# Mutating a minibinder against a fungal HIT domain protein

The target was a HIT (histidine triad) domain-containing protein from Sordariomycetes, possibly one domain of a longer chain. Its binding site combined a short strand, the neighboring loops and one face of a helix near the C terminus.

Target sequence: MTSNMNIQTLLYHLQLSMCSYPAKLSPASHVVLSTPAVIAFLDVLPLSPGHVLLCPRAHRPKLTDVSRREAAELGACLRVLSAALVRATGVPDWNVVQNNGAAAAQVVGHVHYHLIPRPEIRASGRFSESFTMFGRGVREELDDEEAVGLADRLRRGVAEVLKDDEEQEEEEEEEKGRKGKL

Starting 68-residue minibinder: MSKLEIVKEVYLGFLNPSVESNYPEITFLFNGNVITADAVRQVVYVNGEKRTKEESKEILKEIIKELE

Structure prediction before any mutation:
């Protein structure tokens, strides 16, 4: 109970700093993946279409406060969400960014990973210096209709990736059973 | 909390949207399907495909019955 009340407050703050979670549990929230340990949803002031946030449910101020089990699940979900993001947006390049502390541009004091599609490359193949390893862009309000479409495609992508993973695990278990082991 | 308890809590949010819930939404595997239940939007997605509000309630009810 306490941890879930804390996560709702922190999700509210994350959405407030991004101007999208105003009414607490608003239908405007677009969750695309949710497990007992982690939750992922659209950023409503995205740097690009499909900008997703992934965070632990329990309040963790910085990455070092995340438990081993939570860190493992976050890592697994980063892969799933990244694959889903490419499927949903068609954009093959993206950043994964996680900031720790105000000096590192962490605005909300709860661990969150940004997954940010990067659809534009200059004709020269180079970005400005301001768009180096930390990425940049202008945050713009996410249109409601666009958000619904993006979330639908992301949920479909997540489902596809999870089913593919299940099939691969079944094939690996079957192969181990046939080969035996050393 | 067990998977059954989590799904029951989400289902309660479908019956009464005003109820405060620890899991207003959850994604899980069930019988080879990826289920996302979202009590905030009053929707269940099966393999990413949206179901109607009434279908969503029935799906959750059937899942709870099987998990019990």
């Amino acid at each position: 109970m306490t941890s879930n009340m804390n996560i709702q407050t922190l999700l509210y703050h994350l959405q407030l700093s991004m101007c999208s979670y105003p009414a607490k549990l608003s239908p405007a929230s677009h969750v695309v993946l949710s497990t007992p340990a982690v939750i992922a949803f659209l950023d409503v002031l995205p740097l690009s279409p499909g900008h997703v946030l992934l965070c632990p449910r329990a309040h963790r101020p910085k990455l070092t406060d995340v438990s081993r089990r939570e860190a493992a699940e976050l890592g697994a979900c980063l892969r799933v969400l990244s694959a889903a993001l490419v499927r949903a947006t068609g954009v093959p390049d993206w950043n994964v960014v996680q900031n720790n502390g105000a000096a590192a541009a962490q605005v909300v004091g709860h661990v969150h990973y940004h997954l940010i599609p990067r659809p534009e490359i200059r004709a020269s193949g180079r970005f400005s210096e301001s768009f180096t390893m930390f990425g940049r862009g202008v945050r713009e309000e996410l249109d409601d209709e666009e958000a619904v479409g993006l979330a639908d495609r992301l949920r479909r992508g997540v489902a596809e990736v999870l089913k593919d993973d299940e099939e691969q695990e079944e094939e690996e278990e079957e192969e181990k059973g046939r080969k035996g082991k050393l | 909390m067990s998977k059954l308890e989590i799904v029951k809590e989400v289902y309660l949010g479908f019956l009464n949207p005003s109820v405060e819930s620890n899991y207003p939404e959850i994604t899980f595997l069930f019988n080879g399907n990826v289920i996302t239940a979202d009590a905030v939007r009053q929707v269940v997605y099966v393999n990413g495909e949206k179901r109607t509000k009434e279908e969503s309630k029935e799906i959750l009810k059937e899942i709870i019955k099987e998990l019990e």

All structures and outcomes here were computed, and none has been confirmed by experiment. A script chose the mutations, and each trial was built on and compared with the best design so far, called the current lead.

## Trial 1: E25R and N47D

E25R with N47D gave a far poorer predicted binder, with no reliable docking arrangement. Binder Glu25, on the first strand, had formed a salt bridge with target Arg57, while loop residue Asn47 lay against target Lys163. Arginine at 25 would replace attraction with repulsion, a plausible cause, though N47D could have contributed.

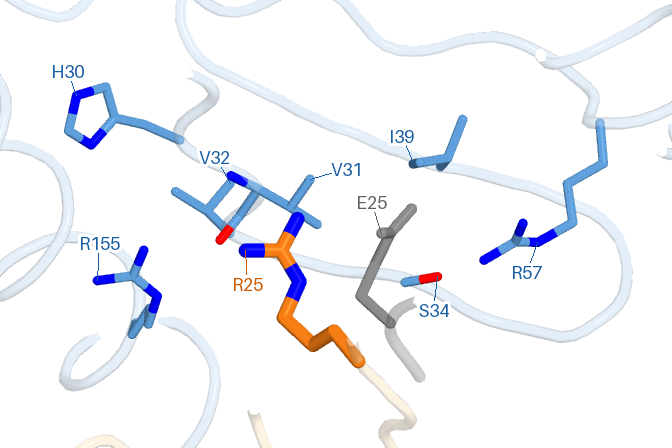
E25R overlaid on the earlier pose near target Ser34 and Arg57, with the old side chain gray, the new one orange and target residues blue. Here and below, any dashes link polar atoms that lie close in one sampled model; a bond that most other predictions lack is treated as absent in the text.

## Trial 2: G32A and Y45Q

G32A and Y45Q were computed to be strongly unfavorable, and the binder could not be placed with confidence. Its Gly32 had only grazed the target helix, but Tyr45, on the third strand, had rested against target Arg155 and hydrogen-bonded to it. Glutamine can hydrogen-bond too, but lacks a broad ring to lay against an arginine.

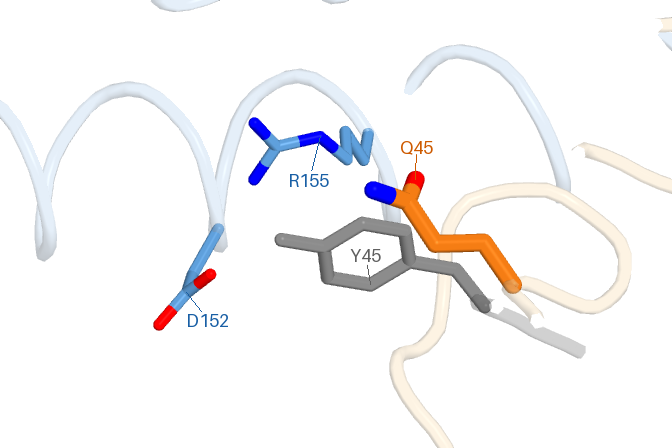
Y45Q overlaid on the earlier pose, beside target Asp152 and Arg155.

## Trial 3: Y23F, L29M and V40N

With Y23F, L29M and V40N, predicted affinity was much higher, and this variant became the current lead. In the binder's loops, Phe23 kept tyrosine's contacts with target Pro36 and Arg57, and Asn40 made a hydrogen bond to target Gln8 where valine had only brushed Pro27. On the first strand, flexible Met29 settled against target Glu166, which leucine had hardly reached. Binder Glu25 also gained a hydrogen bond to target Ser34. No single mutation could be given the credit.

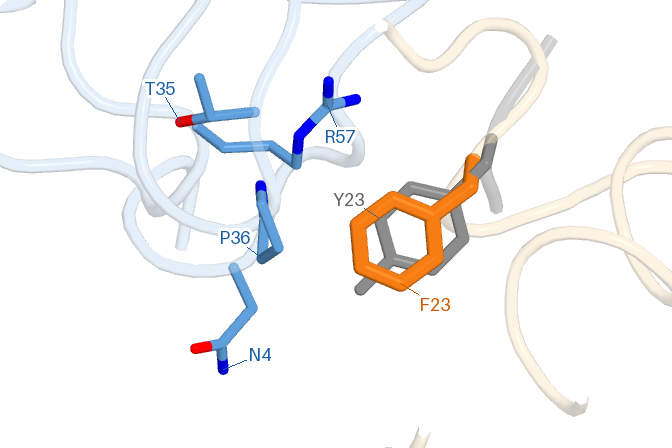
Y23F with target Thr35, Pro36 and Arg57.

## Trial 4: F23Q, N47M and E49Q

F23Q, N47M and E49Q made a much poorer predicted binder. Binder Gln23 hydrogen-bonded to the backbone of target Thr35 but gave up the ring's contact with Pro36. Neutralizing loop residue Glu49 removed its salt bridge to target Arg156. Met47 reached target Ala159 as well as Lys163, so the losses at 23 and 49 seemed the likelier explanation.

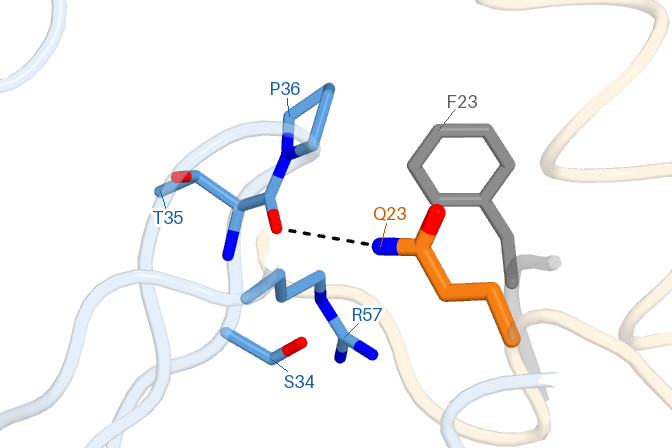
F23Q among target Ser34, Thr35, Pro36 and Arg57.

## Trial 5: F23G and Y45L

Predicted affinity was far lower after F23G and Y45L, and no dependable complex emerged. The binder had lost both the ring lying over target Pro36 and Arg57 and the one against Arg155. Glycine offers no side chain to pack, and leucine cannot supply tyrosine's hydrogen bond, so either could have mattered.

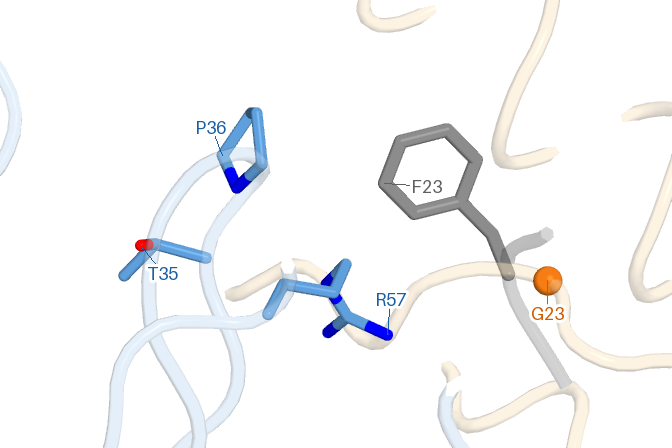
F23G superimposed on the earlier pose, near target Pro36 and Arg57.

## Trial 6: D38N and N40E

The pair D38N and N40E was computed to be highly unfavorable. Binder Asp38, on the second strand, had skimmed target Ser29 and Val31, and Asn40 had bonded to Gln8. Neither replacement held a steady contact. Binder Glu25 also lost its Arg57 salt bridge, Ser34 hydrogen bond and Ile39 packing, suggesting that the disturbance spread beyond the mutated positions.

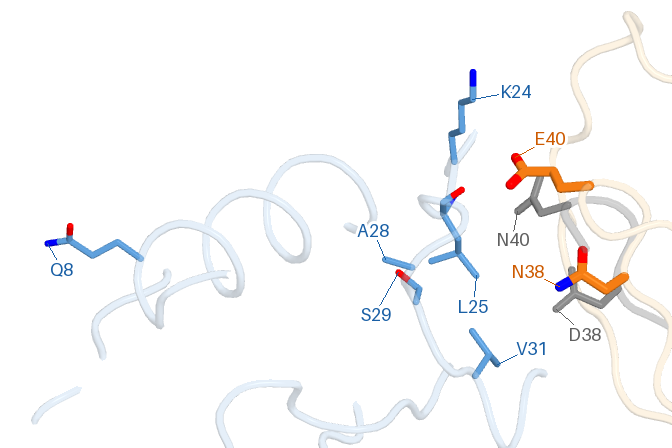
N40E and D38N near target Gln8, Leu25, Ser29 and Val31.

## Trial 7: P24L and R41Y

P24L plus R41Y produced a far poorer predicted binder whose position was uncertain. Binder Pro24 had touched target Ile7 and Gln8. Arg41, in a binder loop, had hydrogen-bonded to target His30 and the backbone of Ala28 and Ser29. Tyrosine probably could not reproduce arginine's spread of donors, and removing proline may have loosened the approach to the first strand.

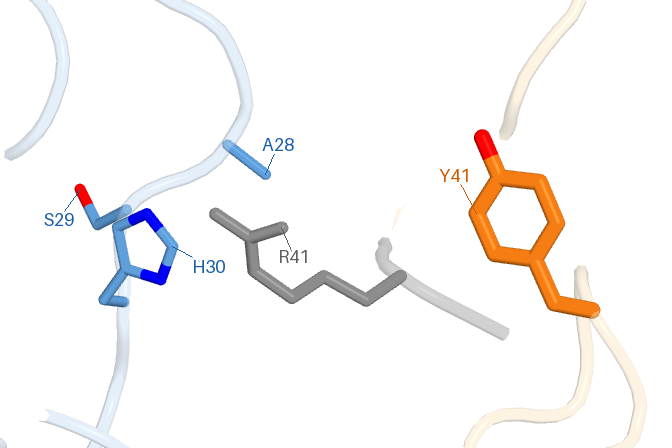
R41Y placed on the earlier pose, with target Ala28, Ser29 and His30.

## Trial 8: G32H and N47M

G32H and N47M gave a better predicted binder, which took over as the current lead. Where glycine had made only glancing contact, binder His32 formed a hydrogen bond to target Glu166 and a backbone hydrogen bond with Lys163. Met47 covered target Ala159 and Lys163, a reasonable setting for a long nonpolar side chain, although binder Val34 lost contact with Lys163. N47M had also appeared in the unfavorable trial 4, so its separate value remained unknown.

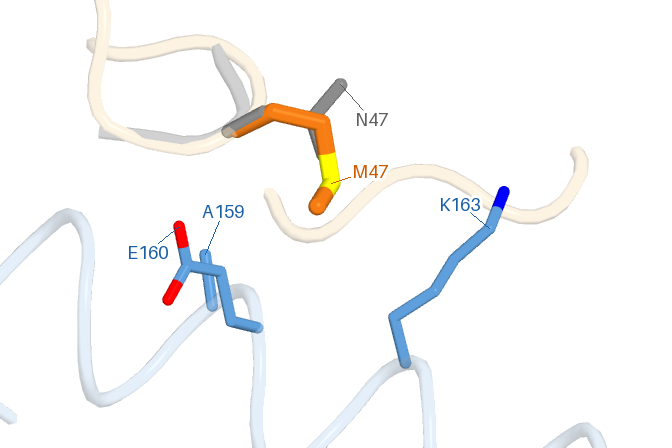
N47M beside target Ala159, Glu160 and Lys163.

## Trial 9: I26V, N40L and R41M

Combining I26V, N40L and R41M left predicted affinity much lower and the binding mode unresolved. Binder Ile26, on the first strand, had nestled against target Thr35 and Pro36, and valine has less reach. Asn40 by now only brushed target Leu25. Methionine at 41 retained length but none of arginine's side-chain donors, a likely cost beside the target's Ala28 to His30 loop.

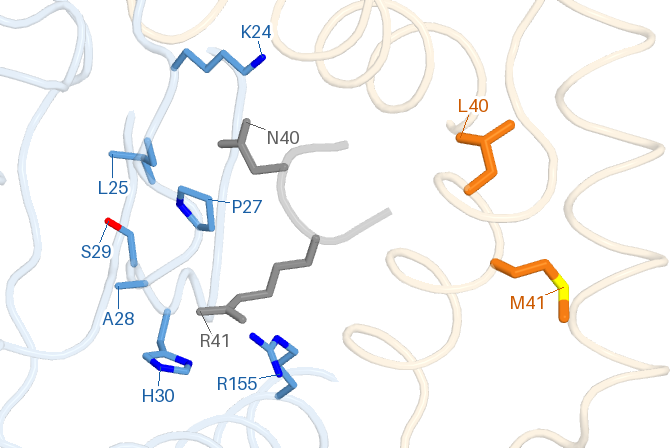
R41M and N40L overlaid on the earlier pose, near target Leu25, Ala28, Ser29 and His30.

## Trial 10: T27Y, H32R and Y45Q

T27Y, H32R and Y45Q were computed to be very unfavorable, with no trustworthy placement. Binder Thr27 had paired backbone to backbone with target Ser34 and lain against Leu33, where tyrosine might be too bulky. Arginine at 32 could suit target Glu166 but would also approach positive Lys163. The binder's ring against target Arg155 was removed again as well.

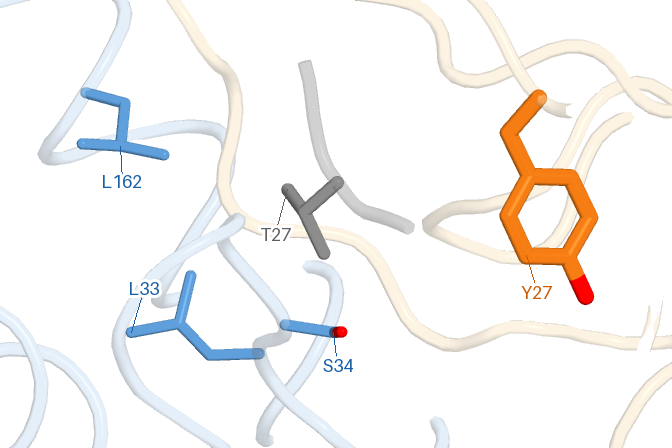
T27Y set on the earlier pose, with target Leu33, Ser34 and Leu162.

## Trial 11: P17D, S18D and V34F

A far poorer predicted binder resulted from P17D, S18D and V34F, and it found no convincing orientation. Binder loop residues Pro17 and Ser18 had no steady target contacts, so any effect there was probably indirect. Val34, on the second strand, had fitted against target Ala159 and Leu162, where phenylalanine may have lacked room.

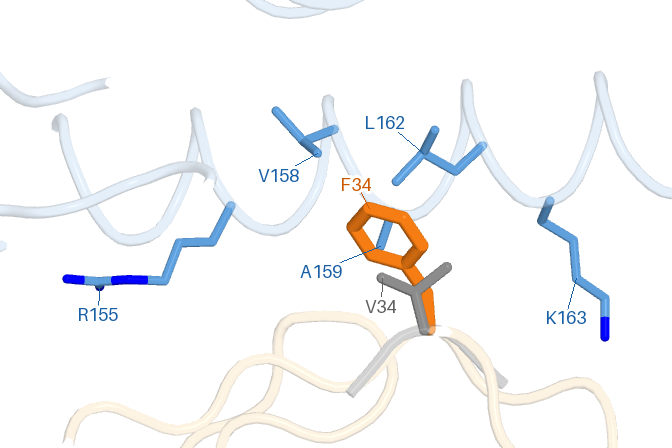
V34F overlaid on the earlier pose, near target Ala159, Leu162 and Lys163.

## Trial 12: P24L, E25R and M29I

Predicted affinity fell steeply with P24L, E25R and M29I, and the complex was ill-defined. Binder Pro24 no longer had a steady contact to lose, but E25R again reversed the charge that had paired with target Arg57. Binder Met29 had spanned target Leu162 and Glu166, a reach that shorter, branched isoleucine might not match.

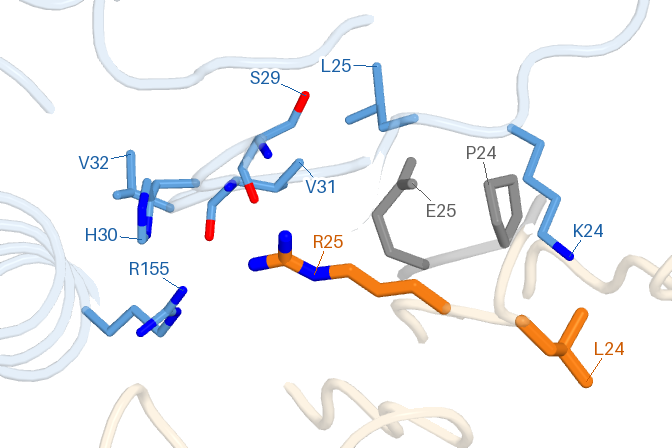
E25R and P24L superimposed on the earlier pose, near target Leu25, Val31 and Arg155.

## Trial 13: I26T, T27Q and H32Y

Together, I26T, T27Q and H32Y were computed to be strongly unfavorable, leaving the docking in doubt. The binder's Ile26 and Thr27 had lined target Leu33 through Pro36. Threonine at 26 offered less nonpolar surface, and glutamine at 27 lacked the branching that favors strands. Tyrosine at 32 may have been too long to keep histidine's bond to target Glu166.

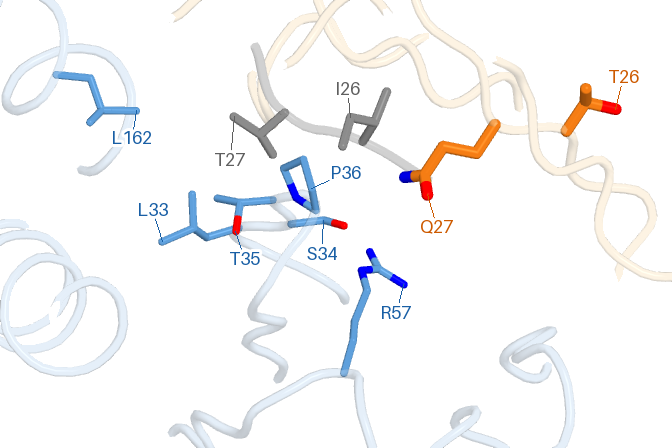
T27Q and I26T laid over the earlier pose, along target Leu33, Ser34, Thr35 and Pro36.

## Trial 14: I6F and V34I

I6F with V34I was a much poorer predicted binder. Phe6, on the binder's first helix, still touched target Pro36, and Ile34 still touched Ala159 and Leu162, so these contacts did not explain the drop. Elsewhere, binder Glu25 lost packing and a hydrogen bond with target Ser34, and Ile26 lost Thr35. The added bulk may have eased the strands apart.

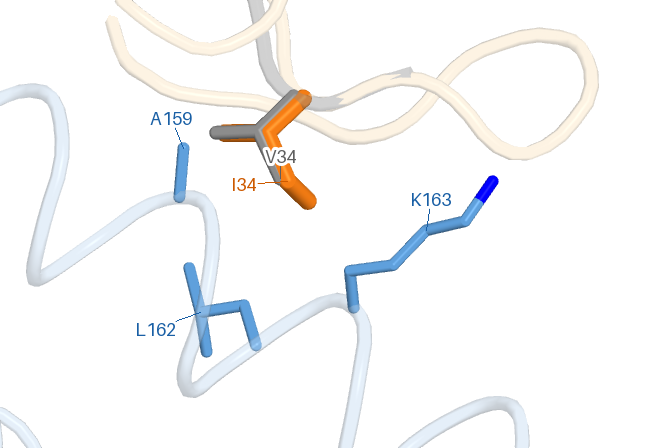
V34I with target Ala159, Leu162 and Lys163.

## Trial 15: I6F, E25D and D38T

After I6F, E25D and D38T, predicted affinity was far lower, and the binder shifted. Its Phe6 stayed on target Pro36, while Thr38 lost aspartate's faint contact with Val31. Asp25 kept the backbone hydrogen bonds but lost the Arg57 salt bridge, the additional Ser34 hydrogen bond and the packing with Ser34 and Ile39. Binder Arg41 also left target His30. The same charge on a shorter side chain apparently was not enough, though the other mutations clouded that reading.

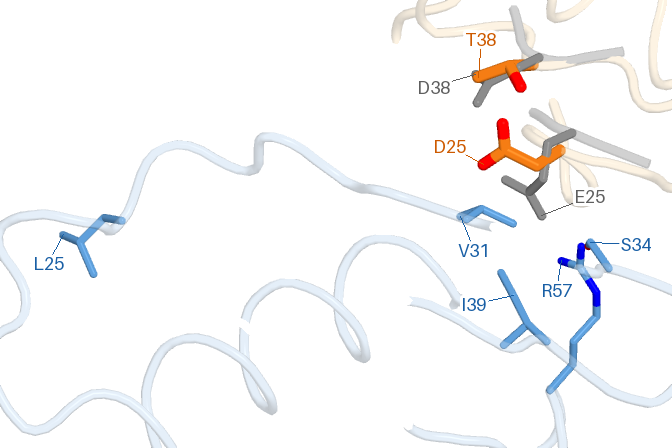
E25D and D38T near target Val31, Ser34, Ile39 and Arg57.

## Trial 16: E25S, I26L and N40Y

E25S, I26L and N40Y yielded a far poorer predicted binder without a credible bound arrangement. Serine at binder position 25 could not form glutamate's salt bridge to target Arg57, and leucine at 26 changed the shape presented to Thr35 and Pro36. Asn40 had scarcely met the target, so its contacts said little about tyrosine.

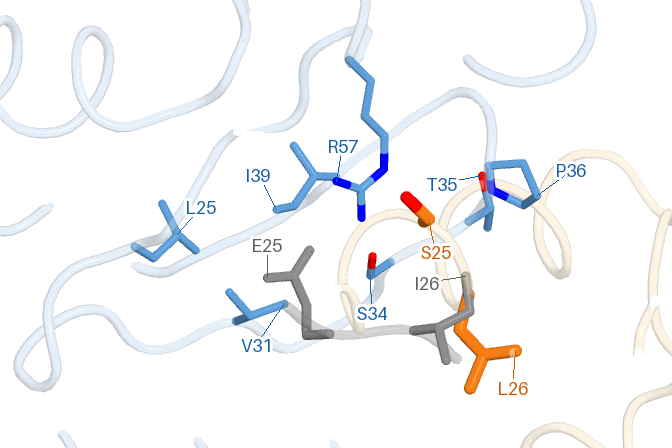
E25S and I26L overlaid on the earlier pose, with target Ser34, Thr35, Pro36 and Arg57.

## Trial 17: I26M, N33D and G48S

The set I26M, N33D and G48S was computed to be highly unfavorable, and its placement was unreliable. Binder Asn33 and Gly48 had only skirted the target helix, near Lys163 and Arg155 to Ala159 respectively. Methionine removed the branched shape that Ile26 had set against target Thr35 and Pro36, and losing glycine may have strained the binder's loop.

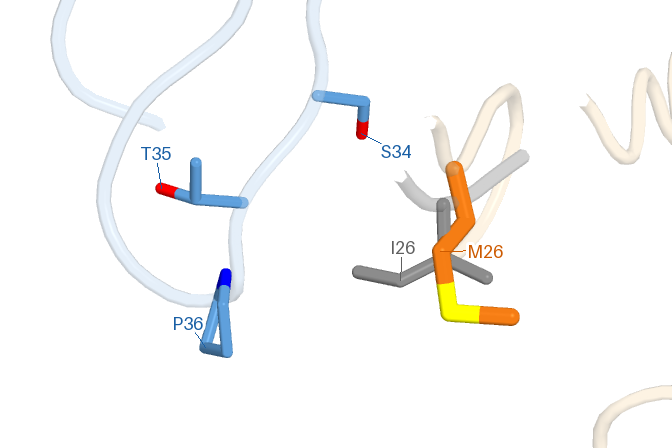
I26M placed on the earlier pose, beside target Ser34, Thr35 and Pro36.

## Trial 18: E25F and M47N

Predicted affinity was much lower with E25F and M47N. Binder Phe25 spread over target Val31 through Ser34 and reached Arg155, but no longer engaged Arg57. Asn47 only grazed target Ala159 and Lys163, which methionine had covered. Binder His32 gained a hydrogen bond to target Glu170 and Asp38 a salt bridge to Arg155, while Arg41 lost its Ala28 hydrogen bond and His30 packing. The new contacts evidently did not compensate.

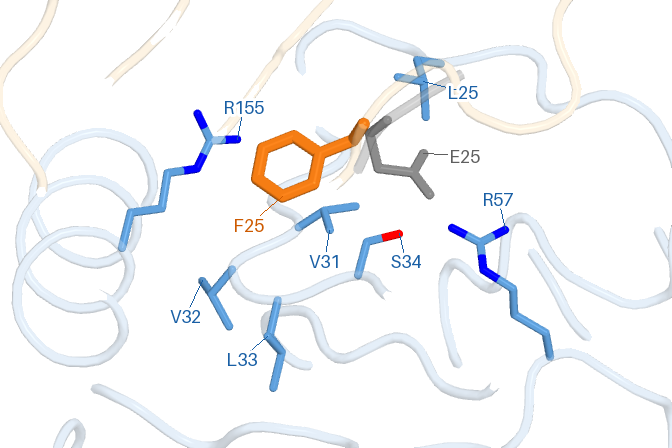
E25F among target Val31, Leu33, Ser34, Arg57 and Arg155.

## The best design

The trial 8 variant was the best overall, carrying Y23F, L29M, G32H, V40N and N47M. It was a far better predicted binder than the start, with a confidently modelled interface.

Final sequence: MSKLEIVKEVYLGFLNPSVESNFPEITFMFNHNVITADANRQVVYVMGEKRTKEESKEILKEIIKELE

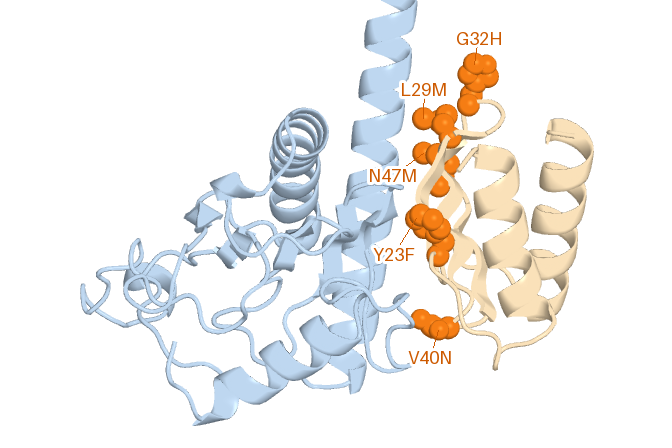
The final complex, with the target pale blue, the binder pale orange and side chains that differ from the start as orange spheres.

## What this target wants from a binder

Every trial combined mutations, so these preferences are inferences. The predictions favored a binder strand paired with target Ser34, carrying a full-length acid, Glu25, for Arg57, branched nonpolar Ile26 for Thr35 and Pro36, and compact Thr27 beside Leu33. Ile6 and an aromatic ring at 23 completed the cover over target Pro36. The target's Ala28 to His30 loop suited the hydrogen-bond donors of binder Arg41.

Along the target helix, the predictions favored binder Tyr45 against Arg155, small Val34 against Ala159 and Leu162, flexible methionines at 29 and 47, and His32 as a hydrogen-bond partner for Glu166. They argued against reversing, shortening or removing the acid at 25, reshaping 26 or 27, adding bulk at 6 or 34, and giving up the rings at 23 and 45 or the arginine at 41.